# Design review: a minibinder against a Microbacterium EthD domain-containing protein

Target, the EthD domain-containing protein from Microbacterium: MATSLFIVHTNPVEGRESEFEDWYTNRHLADVVAIPGFVRARRYRLADAQFAPLADFRYAAVYEIDGDPADAMRALRHALKAGLEVSSSMAQPVYATVYEPITEWVTEQHT

Starting binder: MPTAEELIREAQELLDKFEEALDRGFRSREEIEEFAEELEELARAFERYFEDNEVDPDLYRLWALIGWLIQYLREELRR

Structure prediction before any mutation:
Amino acid sequence: MATSLFIVHTNPVEGRESEFEDWYTNRHLADVVAIPGFVRARRYRLADAQFAPLADFRYAAVYEIDGDPADAMRALRHALKAGLEVSSSMAQPVYATVYEPITEWVTEQHT
Amino acid sequence: MPTAEELIREAQELLDKFEEALDRGFRSREEIEEFAEELEELARAFERYFEDNEVDPDLYRLWALIGWLIQYLREELRR
């Protein structure tokens, strides 16, 4: 079953980069994946190689959502209300967007 | 000035009302605007609290969530 994506673009607070990386990598990613509807995640750093000009965010976390993304967003809001830690080493604002699949994965094989 | 406990309680109550409204479906653009205004007022109260007090994780977490919901509602109002 094709998954939706929840992509969160972030920056660390200036001078708190190590705290941000430690919290996100070692706690936050897993905490979010434990929420109903989220099935796996990976963090990415802005690469040196770019096709288009400047990006505003140095990092992205990509979460795969199984099922209705609205239910996953409700579960995430519930978790945030209930105590899901948000480190103050993560600068605001963030840019977070949900995308739904509209194709299957396209691979090297010919169509 | 509200205490940290009072701000947390107010935030939890307003967030609960927001969830009920979201589940039901907002009745009008006026309802959306009223939520945005209430969330913005609460966010300002958090920010005033932060000026003179340490920011503990519970306050920061709720303040961040409120900010994200304000963005959501403002985007809905632009449609």

All structures and binding changes described here were computed, and none was measured.

Design 1. R9A/W63Y/L69I in the binder gave a predicted improvement on the starting sequence. On helix 3, Y63 lay against target Q92 as the tryptophan had, while I69 settled against target R77, which the leucine had only grazed. Position 9 had no steady contact either way. Binder F18 and L65 also closed on R77, although binder W68 lost Q92. Better enclosure of the arginine may explain the gain, but no single mutation could be credited. This design became the reference.

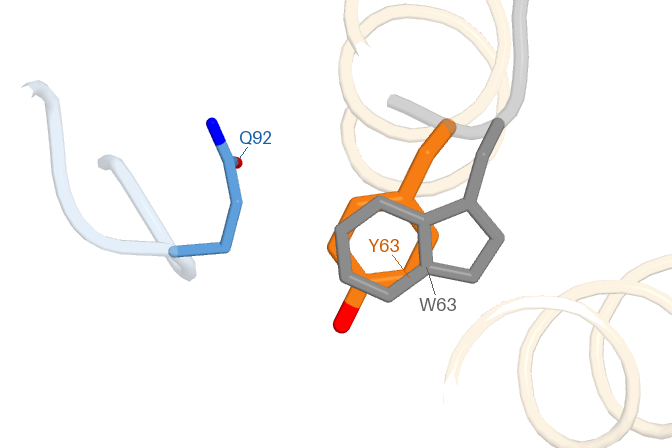
Binder mutation W63Y beside target Q92, with the old side chain gray, the new one orange and target residues blue, as in every close-up. The close-ups each come from a single predicted structure, whose polar contacts are dashed; the text counts only contacts that most of the models share.

Design 2. With D23Y/Y63L/W68Y introduced, binding was predicted to weaken greatly. On helix 1, Y23 gave up the aspartate's salt bridge to target R74. L63 lost target Q92, and Y68 rested on target V94 and A96, whereas the tryptophan had covered L80 and V94. Losing a charge pair along with aromatic coverage probably accounted for the drop. The reference stood.

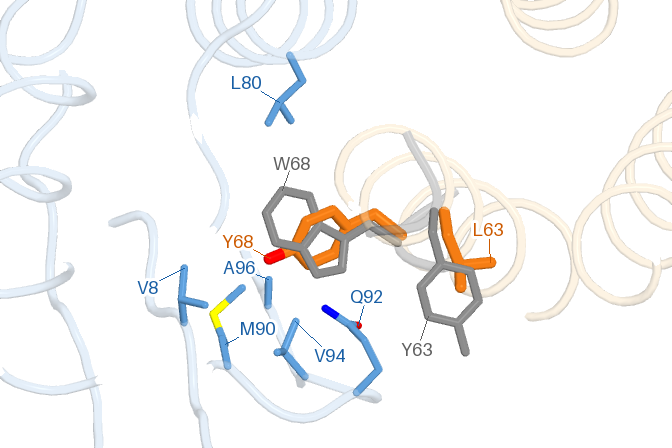
Binder mutations W68Y/Y63L with target V8, L80, M90, Q92, V94 and A96.

Design 3. The binder received L15W/E19G/R61Y/L62W, and the modelled outcome was a steep decline. The complex could not be placed reliably, so only the old contacts offered clues. Binder L15 had leaned on target K81, E19 had paired with R77, and R61 had hydrogen-bonded to the backbone of L80 and K81. Binder L62 had only skirted those last two residues. Removing polar anchors while adding bulky rings nearby may have prevented a close fit.

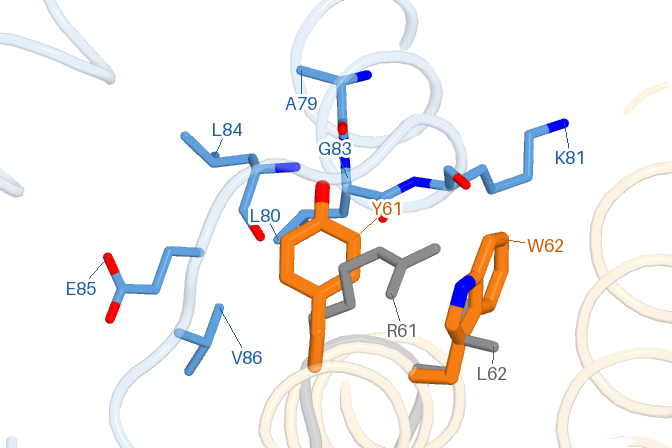
Binder mutations R61Y/L62W, laid onto the earlier design's pose, with target A79, L80, K81 and G83 through V86.

Design 4. Against the reference, A4R/Q12L/E19D/V55I won on predicted affinity. On helix 1, L12 traded the glutamine's hydrogen bond to the target K81 backbone for nonpolar contact with that residue. The shorter D19 formed salt bridges with both R77 and K81, where glutamate had engaged only R77. In the binder loop, I55 stayed against target S88 and added a hydrogen bond through its backbone, while position 4 remained off the interface. Binder P57 gained a backbone hydrogen bond with target V86, though I69 lost R77. The shared salt bridge and closer loop contact were both plausible contributors, and all four mutations were carried forward.

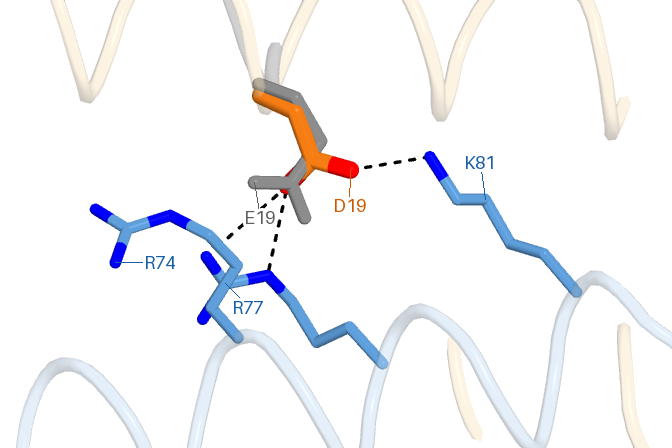
Binder mutation E19D with target R74, R77 and K81.

Design 5. L15A/F35I/I66V appeared to leave predicted affinity higher. A15 still touched target K81, as the leucine had, and neither position 35 on helix 2 nor position 66 on helix 3 held a steady target contact before or after. The contacts did not explain the gain, though smaller side chains might have let the helices settle differently. This design became the reference.

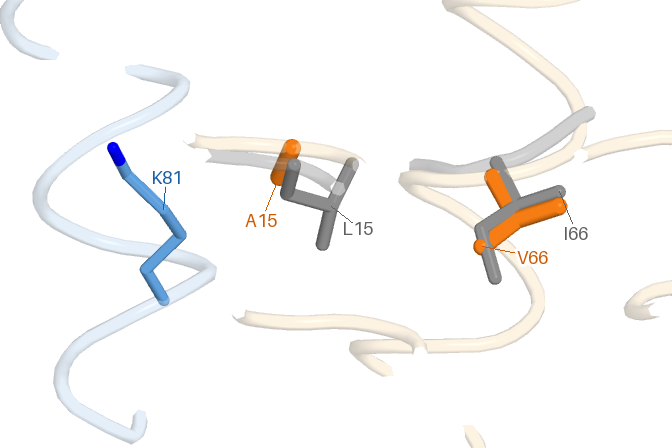
Binder mutations L15A/I66V with target K81.

Design 6. D16Y/D23W/L65E produced a large predicted regression from the reference. Y16 only brushed target K81 and W23 lay against R74, each replacing a salt bridge. On helix 3, E65 kept the leucine's contact with target L80 but lost R77. Aromatic rings apparently made poor substitutes for acids opposite these basic residues, and a carboxylate beside the nonpolar L80 may have added to the cost.

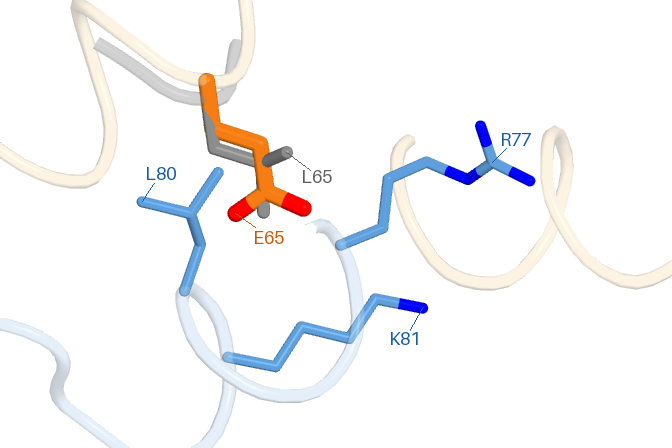
Binder mutation L65E with target R77, L80 and K81.

Design 7. When A15K/L22G/D58N was introduced, modelled binding weakened sharply. No dependable arrangement of the complex emerged. In the reference, binder A15 sat against target K81, while L22 had marginal contact with R77, and D58 with G83 and E85. Lysine would have put a positive charge beside K81, and glycine could have loosened helix 1, but both explanations were inferences.

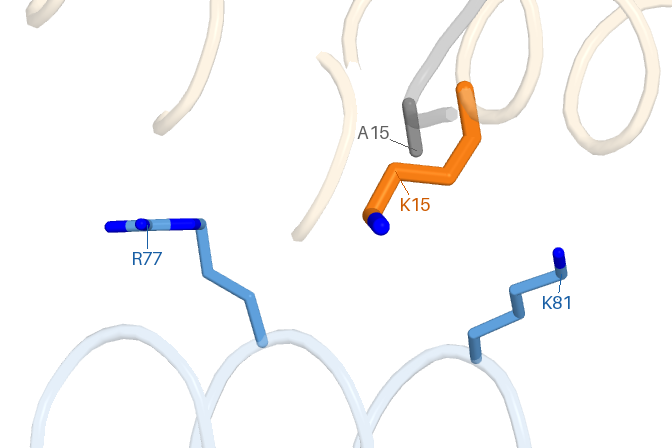
Binder mutation A15K with target R77 and K81.

Design 8. The mutations D19E/A64V/W68G led to a decline in predicted binding. E19 kept the salt bridge to target R77 but dropped K81. V64 lost the alanine's snug contact with target V86, and G68 left L80 without the tryptophan against it. Binder Q71 also lost its hydrogen bond to the target V94 backbone. Both helices thus gave up contacts, and either could have been responsible.

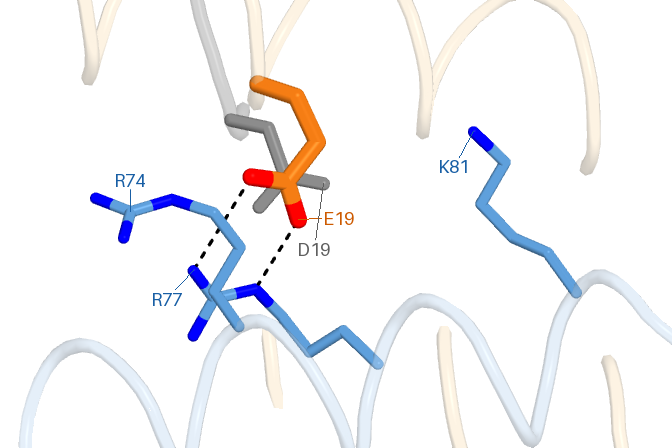
Binder mutation D19E with target R74, R77 and K81.

Design 9. Compared with the reference, L12V/R61K/L65E lost heavily on predicted affinity, and its placement on the target was uncertain. Binder L12 had rested on target K81, and L65 on R77 and L80. R61 had bonded to the L80 and K81 backbone while lying along the target loop from G83 to V86. Lysine retains the charge but lacks arginine's broad hydrogen-bonding group, which may matter here. However, L65E had already appeared in design 6 and could have shared the blame.

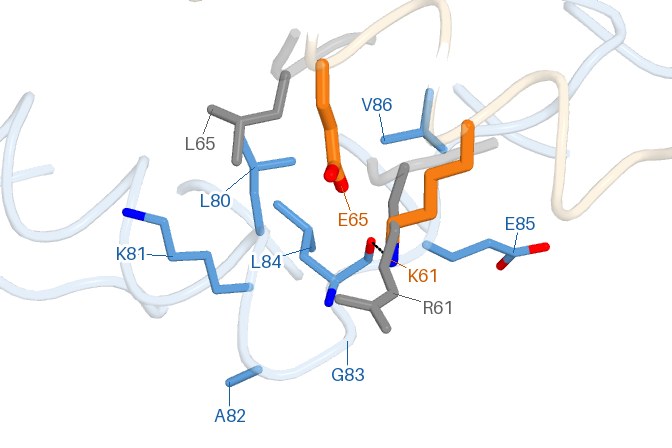
Binder mutations R61K/L65E with target residues L80 through V86.

Design 10. L12S/D16E/P57N seemed to leave computed affinity lower. S12 scarcely reached target K81, while E16 preserved the salt bridge to it. At the start of helix 3, N57 hydrogen-bonded to target E85 and S88 but lacked the proline's backbone bond with V86. Binder Q71 again lost its bond to target V94. The new polar contacts apparently did not make up for these losses, perhaps because such groups bond equally well to water.

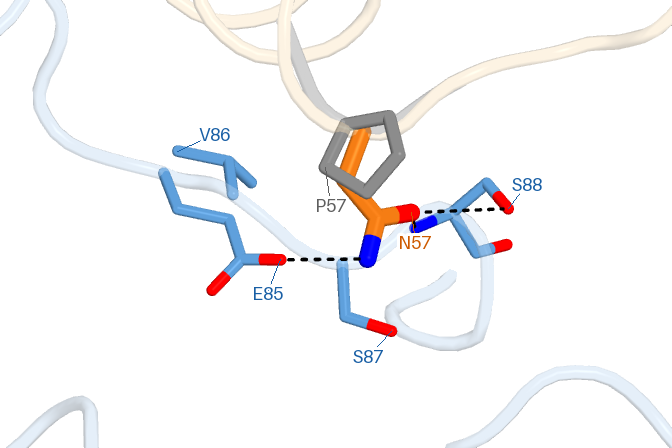
Binder mutation P57N with target E85, V86, S87 and S88.

Design 11. R61K/Y63E/Q71K marked a severe predicted regression, with no trustworthy bound structure. All three positions lay on helix 3, where R61 had held the target backbone at L80 and K81, Y63 had covered Q92, and Q71 had bonded to the V94 backbone. Lysine at 61 had now fared badly with different companions, suggesting that positive charge alone was insufficient there.

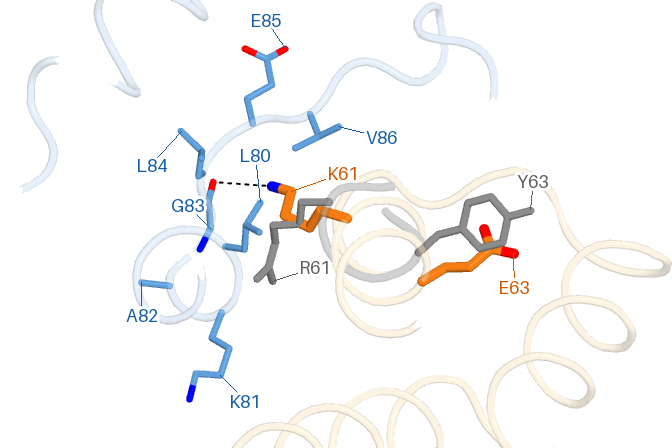
Binder mutations R61K/Y63E with target residues L80 through V86.

Design 12. With D19F/L22Q/R61N in the binder, binding was expected to weaken markedly. F19 lay against target R77, H78 and K81 but could form no salt bridge, and Q22 remained peripheral, like the leucine. The short N61 bonded to the target backbone at L84 and V86 instead of L80 and K81, and lost the arginine's packing along the loop. Binder P57 lost target E85 and V86. Added nonpolar contact seemingly could not replace the charged anchors.

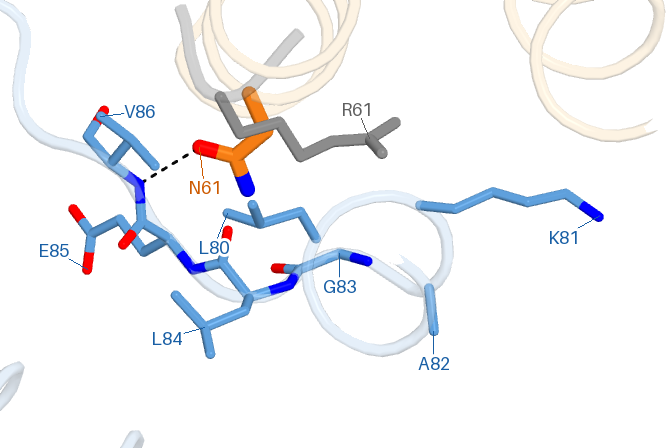
Binder mutation R61N with target residues L80 through V86.

Design 13. The binder was given A15S/L62F/Q71D, and predicted binding fell steeply. S15 had only slight contact with target K81, and F62 stayed as marginal as the leucine. D71 lost the glutamine's hydrogen bond to the target V94 backbone, possibly because aspartate is shorter and has no side-chain donor. Binder P57 and R61 also lost part of their hold on the target loop, suggesting a disturbance beyond the mutated positions.

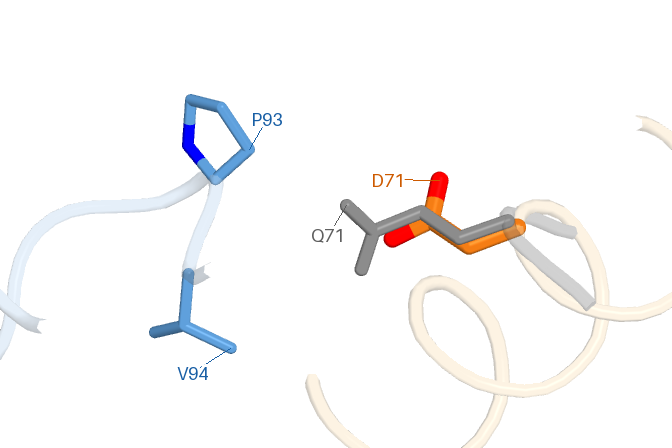
Binder mutation Q71D with target P93 and V94.

Design 14. Against the reference, D19E/D23E/W68G lost on modelled affinity. As in design 8, E19 paired with target R77 alone and G68 made no steady contact. E23 lost the salt bridge to target R74 despite keeping its charge. Side-chain length therefore seemed to matter on this face of helix 1, although removing the tryptophan clouded the comparison.

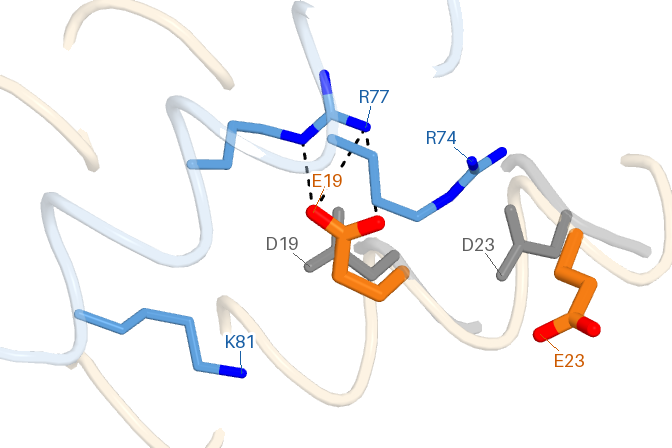
Binder mutations D19E/D23E with target R74, R77 and K81.

Design 15. F18M/D19Y/P57A/A64N appeared to leave predicted affinity far lower, and the binding mode was unresolved. In the reference, binder F18 and D19 had engaged target R77, with D19 also pairing with K81, while P57 and A64 had both met V86. Losing the acid and placing a polar amide beside the valine could each have hurt, but their effects could not be separated.

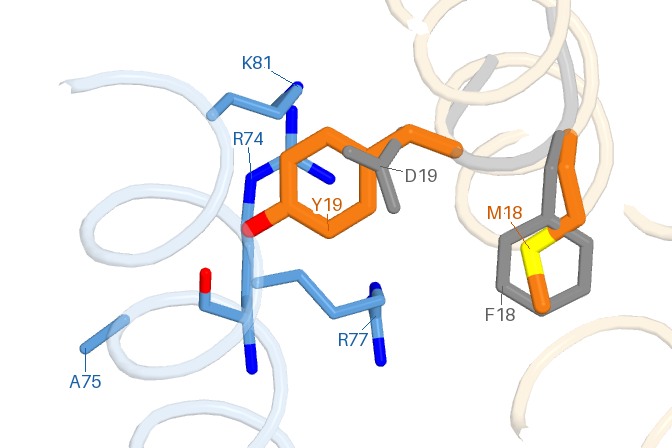
Binder mutations D19Y/F18M, laid onto the earlier design's pose, with target R74, A75, R77 and K81.

Design 16. A15L/D19E/Y49V, which restored two starting residues, was a predicted regression. L15 touched target K81 as the alanine had, and position 49 on helix 2 stayed off the interface. E19 once more paired only with target R77, this time with binder W68 intact. Binder R61 lost its bond to the K81 backbone, and P57 lost E85 and V86. This strengthened the case for aspartate at 19 without isolating it.

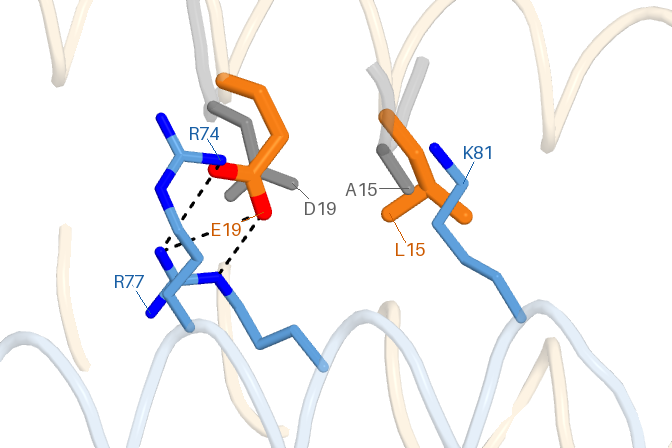
Binder mutations D19E/A15L with target R74, R77 and K81.

Design 17. When D23E/R61Y/L65Y was introduced, computed binding weakened greatly, and no credible complex was obtained. The mutations replaced the binder residues that had paired with target R74, held the L80 and K81 backbone, and covered R77 and L80, respectively. Tyrosine probably could not reproduce the arginine's bonds, and a second ring one helical turn away may have crowded the site.

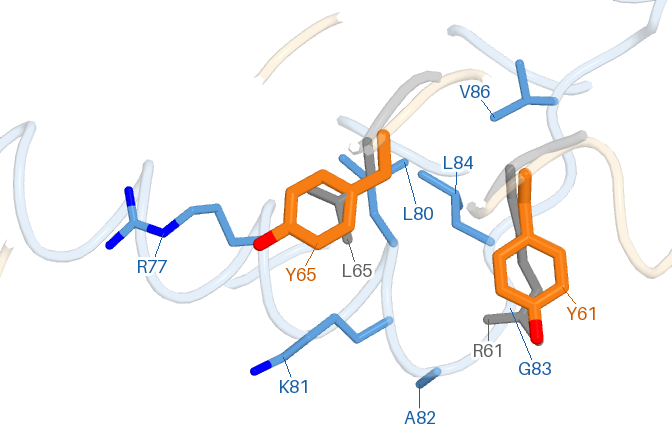
Binder mutations R61Y/L65Y with target R77, L80 through L84, and V86.

The best design overall was design 5, which combined A4R/R9A/Q12L/L15A/E19D/F35I/V55I/W63Y/I66V/L69I. Its predicted binding was far better than that of the starting binder, and its interface was modelled with confidence.

Final binder: MPTREELIAEALELADKFDEALDRGFRSREEIEEIAEELEELARAFERYFEDNEIDPDLYRLYALVGWIIQYLREELRR

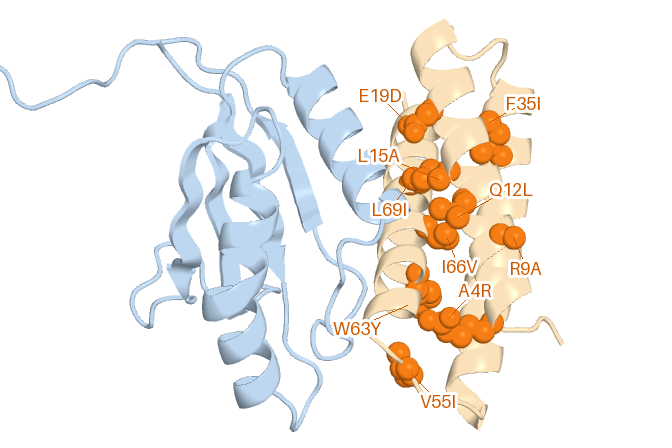
The whole final complex, with the target pale blue, the binder pale orange and side chains that differ from the start shown as orange spheres.

Because mutations always came in groups, the preferences at individual positions remained inferences. Opposite the target's basic helix, the predictions favored acids on binder helix 1: D16 for K81, D19 between R77 and K81, and D23 for R74. Nonpolar side chains flanked these pairs, with L12 and a small A15 against K81 and F18 against R77.

On binder helix 3, the predictions most consistently favored arginine at 61, bonded to the target backbone at L80 and K81 and lying along G83 to V86. They also favored L65 and W68 over target L80, and a compact A64 against V86. Binder I55, P57 and Y60 followed the target loop from E85 to S88, with Y60 bonding to the M90 backbone. Y63 covered target Q92, and Q71 bonded to the V94 backbone.

The predictions argued against replacing R61, even with lysine, and against putting aromatic rings in place of the helix 1 acids or lengthening those at 19 and 23. They also disfavored designs with a charged or bulky residue at 15 or 65, or without the tryptophan at 68.